# Shaping a minibinder for a proteasome assembly chaperone

The starting design is a helical minibinder of 73 residues with no reliably predicted position on its target, a proteasome assembly chaperone family protein from Haloarculaceae. All structures and binding outcomes here come from a model, and none is measured.

Target sequence: MSSDNISVVVSDDRPPVDTLVVGVSEYGLAGLTAVDYLADRDSMHEVGHLRTKEPPFITPFENGTPRHHTRLYVDEAASFAVVVGERFVPPAQAGSLATAITTAGRKLDASNMTMLTGAPVAHGPDDHVPFYIATPAYQDSYLDDTDIRPMGNGFLDGLSAELVARGIDESFPTGVFTTPTHPQTPDVAAAIRLLTALKEVHAIQIDTGPLEAFAANIEAHYQALAERMEAGDSDYLPDDRMYM

Starting design: MEKKKALKIMKELRQDAIDTEGDAPKDLADSKGRTISTVENNPVSEDDNQDVVQSFQFQLLKVSFEKFLKENQ

Predicted complex (target, then binder):
Amino acid sequence: MSSDNISVVVSDDRPPVDTLVVGVSEYGLAGLTAVDYLADRDSMHEVGHLRTKEPPFITPFENGTPRHHTRLYVDEAASFAVVVGERFVPPAQAGSLATAITTAGRKLDASNMTMLTGAPVAHGPDDHVPFYIATPAYQDSYLDDTDIRPMGNGFLDGLSAELVARGIDESFPTGVFTTPTHPQTPDVAAAIRLLTALKEVHAIQIDTGPLEAFAANIEAHYQALAERMEAGDSDYLPDDRMYM
Amino acid sequence: MEKKKALKIMKELRQDAIDTEGDAPKDLADSKGRTISTVENNPVSEDDNQDVVQSFQFQLLKVSFEKFLKENQ
């Protein structure tokens, strides 16, 4: 009767790590993009995956080679692991996923859990920075010397809410780095901001240069496309409300 | 409003990349298997509309980044 609809497979021969970093498919793909970038390091190797008994059932593949939708990688030298969650997680399954991720962290002897995610909030240009939401134990251990600001007021939902709540319950250092993101399109700039926060706080060497170059290329393309759309379409969009 | 505008831009970006890259669309078609849903190969399903859209968006982003890296070696 436990929340075991999502199960964890971790190799018995994996090294312990200090930090477990989590990114899943949500909010501009910012967290997922960040952790997938980390998983591509030459020093990373896959040590496990998660399986689900409930839909959606996907198996991503590239050039004919399939991979699990939710994978666990370790960088032994840098002492961190990442969860790369390509599967969309329905809100009803957030608890089961949090249980599986917590189990993975315990199997890796992680000292903290750090989730990367976008924040789907109204924002201005000055808000394009990372923010944290973290348990007192995480703040005391990792955030005393940081310039990263706390997120002001609000609530977390979904996976991050479950992970943080469990961190509170168990007094386990649990933090979320978040940044305002464009929720409707991939937001590579947001992913870079999350990686920068991770680099600063956990002293992980991360070369964001390739991803920054890619982001600049995409942004120029978006701008040119937006200018064509505005020049070619003088009609007002009929609906101002986004959600009611 | 931001949502509608972002969605229009993304759709146009995707289509523009396909249509304007000339030989690149042909090369992309030769390796097309990377975007096929494994649960149902039918996008009209309600499951496909909600459950796979983000997976498709990420796959497109991932392939685009890999192509970008190769072209800029």

Replacements are always in the binder. Each design is made from, and compared with, the best so far, called the working design.

## 1. K3H and Q54I

What happens with K3H in helix 1 and Q54I in helix 3?

Result: The modelled interaction is essentially unchanged. The binder still has no definite placement, so there are no contacts to compare, and the starting sequence remains the working design.

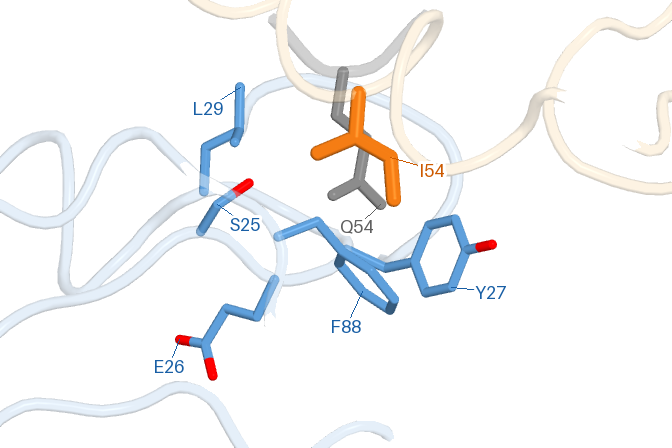
Q54I near target Ser25, Glu26, Tyr27, Leu29 and Phe88, with the old side chain gray, the new one orange and target residues blue. Dashes in these pictures mark polar contacts in a single prediction; only those that persist from model to model count as bonds in the text.

## 2. S55A

Does S55A, which removes a hydroxyl from helix 3, matter?

Result: The calculation favors it. The binder now takes a defined position, with Ala55 just grazing target Ile58. So slight a contact explains little, though alanine may steady the helix and suit a nonpolar neighbor better than serine. S55A is carried forward.

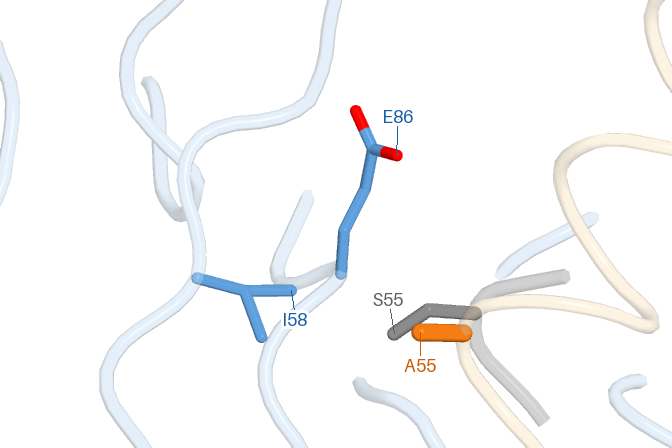
S55A beside target Ile58 and Glu86.

## 3. Q59F and K62I

How does helix 3 respond to the hydrophobic pair Q59F and K62I?

Result: The modelled interaction gets weaker, and the placement becomes uncertain. In the working design, Gln59 hydrogen-bonds to target Arg67, while Lys62 forms a salt bridge with target Asp36 and lies against Arg67 despite their shared charge. Nonpolar side chains can make neither bond, which may explain the loss. Both replacements are dropped.

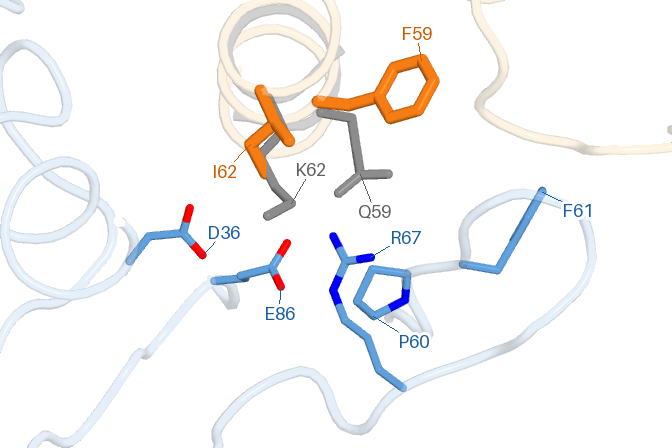
Q59F and K62I with target Asp36, Pro60, Phe61, Arg67 and Glu86.

## 4. K4L, K11R and E66V

What follows from K4L and K11R in helix 1, with E66V in helix 3?

Result: This design is disfavored by the calculation and set aside. Beforehand, binder Lys4 and Lys11 only brush target Met229 and Pro238, respectively, and binder Glu66 sits near the like charge of target Glu62. Valine removes that possible repulsion, yet the binder loses its defined position. These contacts do not explain why.

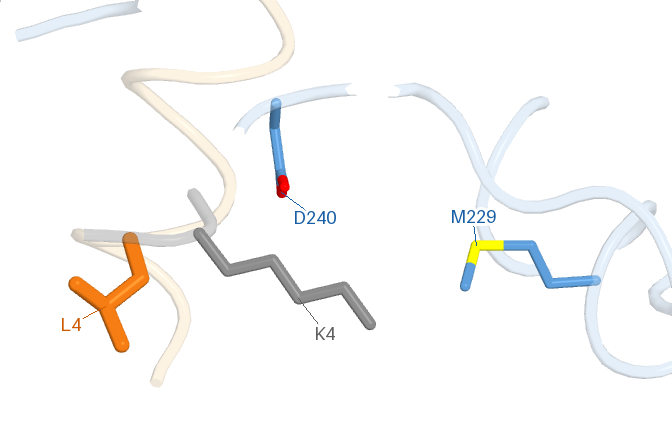
K4L, overlaid on the earlier design's pose, near target Met229 and Asp240.

## 5. D48E and S64H

What do two larger side chains in helix 3, from D48E and S64H, do?

Result: The modelled interaction gets much stronger, and both are kept. Binder Asp48 has no lasting contact, whereas the longer Glu48 reaches target Pro55 and Pro56. Binder His64 retains serine's contact with target Phe214 and adds packing and a hydrogen bond to target Tyr222, as a polar ring can.

The binder also shifts: its Glu12 meets target Met229, and its Asp16 meets target His221 and Leu225, while its Ile9 and Met10 leave target Tyr222 and Thr185. Greater reach at both positions plausibly helps, but their contributions cannot be separated.

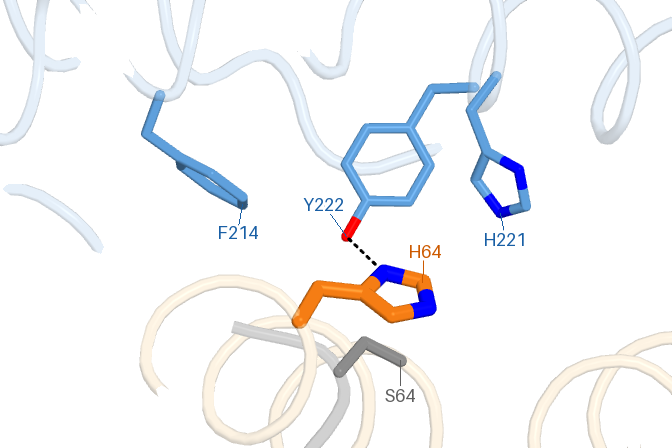
S64H among target Phe214, His221 and Tyr222.

## 6. D27E

Does lengthening an acidic side chain in helix 2, through D27E, make a difference?

Result: The calculation shows no clear preference. Neither side chain holds a contact with the target, and the working design keeps Asp27.

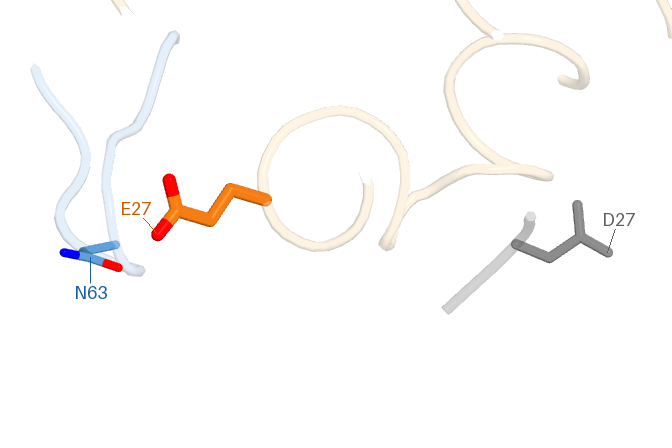
D27E near target Asn63, with the old binder overlaid on the new pose.

## 7. T38S

What about T38S, which takes a methyl group off helix 2?

Result: The modelled interaction stays about level. Neither residue engages the target steadily, and although binder Phe65 loses contact with target Pro210, no cost is apparent. Thr38 stays in the binder.

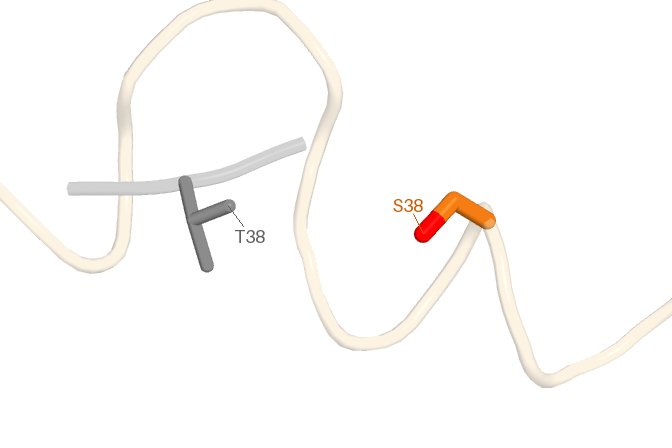
T38S, with the old binder overlaid on the new pose and no target residue near enough to draw.

## 8. D47V

How does D47V, a swap from acidic to nonpolar in helix 3, fare?

Result: The calculation disfavors it. Binder Asp47 rests against target Pro90, and valine touches target Pro56 as well, so the contacts do not account for the decline. Perhaps the charge is useful, or branched valine suits this part of the helix poorly. Aspartate is retained.

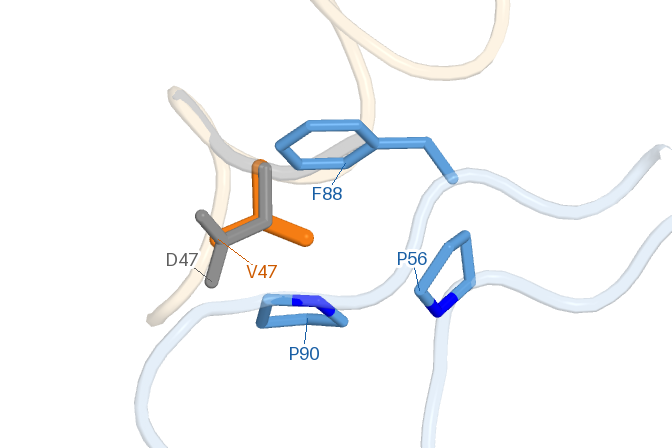
D47V beside target Pro56, Phe88 and Pro90.

## 9. L7D and L60D

What if L7D in helix 1 and L60D in helix 3 turn two leucines into acids?

Result: A much weaker modelled interaction follows, and neither is adopted. Binder position 7 loses its faint contact with target Met244, position 60 still skims target Tyr222, and the binder sits differently. Such marginal contacts suggest another cause: short, charged aspartates may disturb the helices or their packing together.

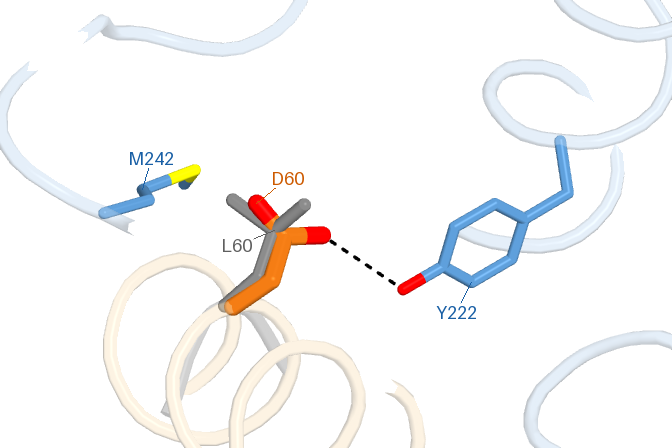
L60D near target Tyr222 and Met242.

## 10. K3W, L61S and H64L

What comes of combining K3W in helix 1 with L61S and H64L in helix 3?

Result: The calculation strongly disfavors the combination and can no longer place the binder reliably. In the working design, Lys3 has no steady partner, but Leu61 nestles among target Thr33, Pro186, Phe214 and Tyr222, and His64 hydrogen-bonds to that tyrosine. Serine probably underfills this largely nonpolar site, and leucine cannot supply the hydrogen bond. No single cause is isolated, and all three are discarded.

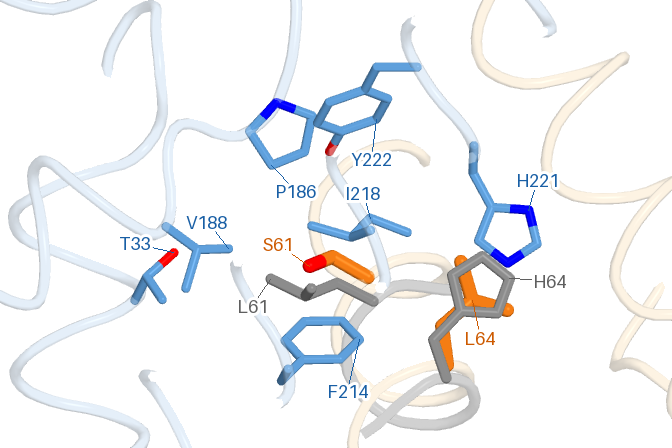
L61S and H64L with target Thr33, Pro186, Phe214, Tyr222 and their neighbors.

## 11. K5E and R34L

Does removing two positive charges, by K5E in helix 1 and R34L in helix 2, change anything?

Result: The modelled interaction gets stronger, and both join the working design. Neither position has a lasting target contact before or after, and binder Gln59 even loses its hydrogen bond to target Arg67. The contacts leave the gain unexplained; overall charge or the binder's own fold may be involved.

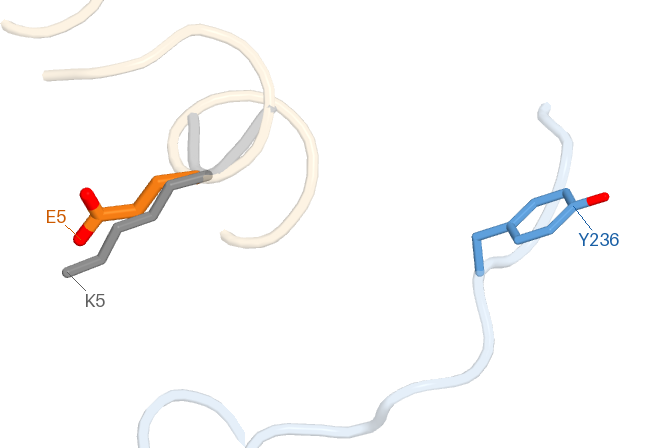
K5E with target Tyr236.

## 12. E12A and L34R

What is the effect of E12A in helix 1 together with L34R, which restores arginine in helix 2?

Result: The pair is heavily disfavored by the calculation, and no dependable placement remains. Binder Glu12 forms a salt bridge with target Arg228 and lies against target Met229, and alanine lacks both its charge and its reach. That loss is a plausible cause, since earlier designs dock with Arg34, but the reversal may contribute too. The working design keeps Glu12 and Leu34.

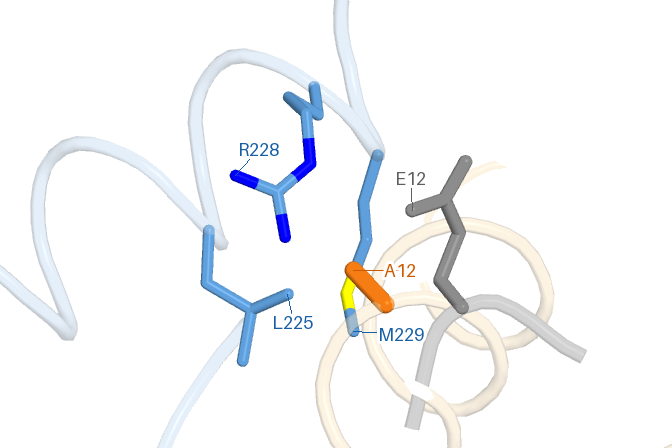
E12A, overlaid on the earlier design's pose, near target Leu225, Arg228 and Met229.

## 13. D51T and Q59M

How do D51T and Q59M, both in helix 3, play out?

Result: They weaken the modelled interaction and are left behind. Binder Thr51 preserves aspartate's packing against target Pro56, Ile58 and Phe88, but not its hydrogen bond to the Phe88 backbone. Binder Met59 gives up glutamine's light contact with target Pro60 and Phe61. The missing bond may matter, though it is not tested alone, and new packing of binder Gln54 against target Phe88 does not compensate.

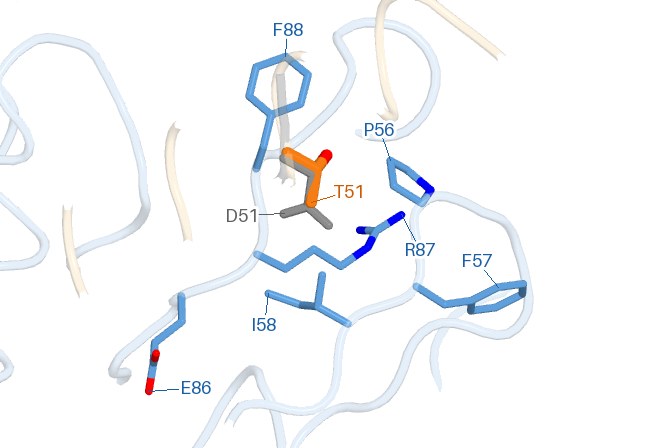
D51T beside target Pro56, Ile58, Phe88 and neighboring residues.

## 14. F58S and F65H

What happens when F58S and F65H make two helix 3 positions more polar?

Result: The modelled interaction gets far weaker. Binder Phe58 presses against target Leu29, Leu32, Asp36 and Glu86, a patch that serine scarcely reaches. Binder Phe65 contacts target Tyr37, Leu211 and Phe214, of which histidine holds only Phe214. Lost nonpolar packing probably outweighs gains elsewhere, including a salt bridge from binder Asp16 to target Arg228. Both phenylalanines stay.

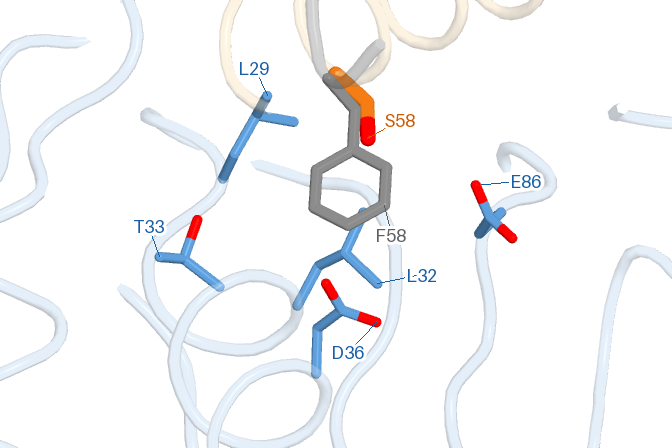
F58S among target Leu29, Leu32, Thr33, Asp36 and Glu86.

## 15. K8R, N49L and Q57H

What do K8R in helix 1 and N49L and Q57H in helix 3 bring?

Result: This design is favored by the calculation, and all three are kept. Where binder Lys8 only grazes target Met229 and Asp233, Arg8 hydrogen-bonds to the Met229 backbone and rests on Gly232 and Asp233. Binder His57 trades glutamine's hydrogen bond to the target Gln184 backbone for packing against target Pro186 and Tyr243. Binder position 49 remains without a steady partner, and binder Asp51 loses its packing against target Ile58. Arginine's reach and histidine's ring may both help, but neither is tested separately.

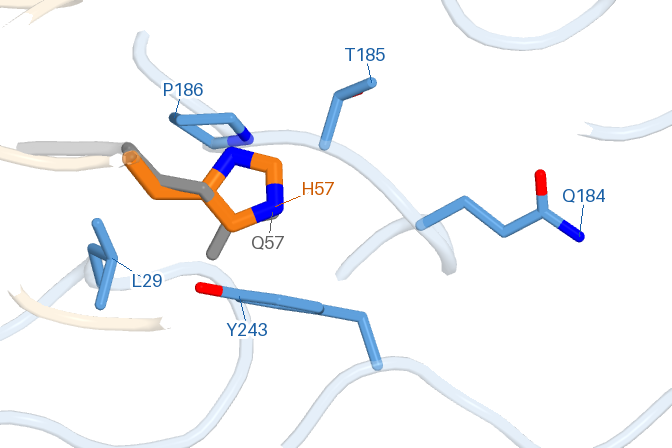
Q57H with target Leu29, Gln184, Thr185, Pro186 and Tyr243.

## The final design

Design 15 is the best overall, with a confidently predicted interface and a far stronger modelled interaction than the start. It carries K5E, K8R, R34L, D48E, N49L, S55A, Q57H and S64H.

Final sequence: MEKKEALRIMKELRQDAIDTEGDAPKDLADSKGLTISTVENNPVSEDELQDVVQAFHFQLLKVHFEKFLKENQ

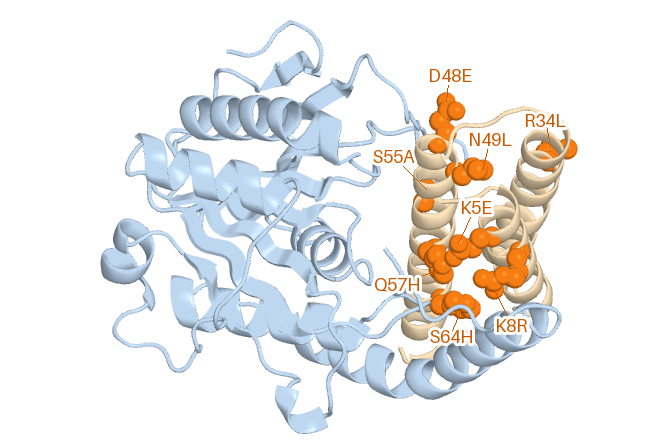
The whole final complex, with the target pale blue, the binder pale orange and side chains that differ from the start as orange spheres.

## What does this target want from a binder?

The predictions favor an interface carried by binder helix 3, although most evidence comes from grouped replacements. Large nonpolar side chains at 58, 61 and 65 cover the target surface around Leu29, Tyr37 and Phe214. Histidines at binder positions 57 and 64 and phenylalanine at 68 extend that packing, and alanine is preferred to serine at 55.

Around this core, the favored designs place polar partners: binder Asp47, Glu48 and Asp51 along the target loops bearing Pro56 and Phe88, binder Gln54 at target Ser25, and binder Lys62 opposite target Asp36. From helix 1, Arg8 and Glu12 engage the target's Met229 backbone and Arg228, respectively.

The predictions argue against small or polar replacements in the nonpolar core, stripping away the charged partners, or making binder Leu7 and Leu60 both acidic. Extra contact alone does not ensure a stronger modelled interaction, and positions with no steady target contact can still matter.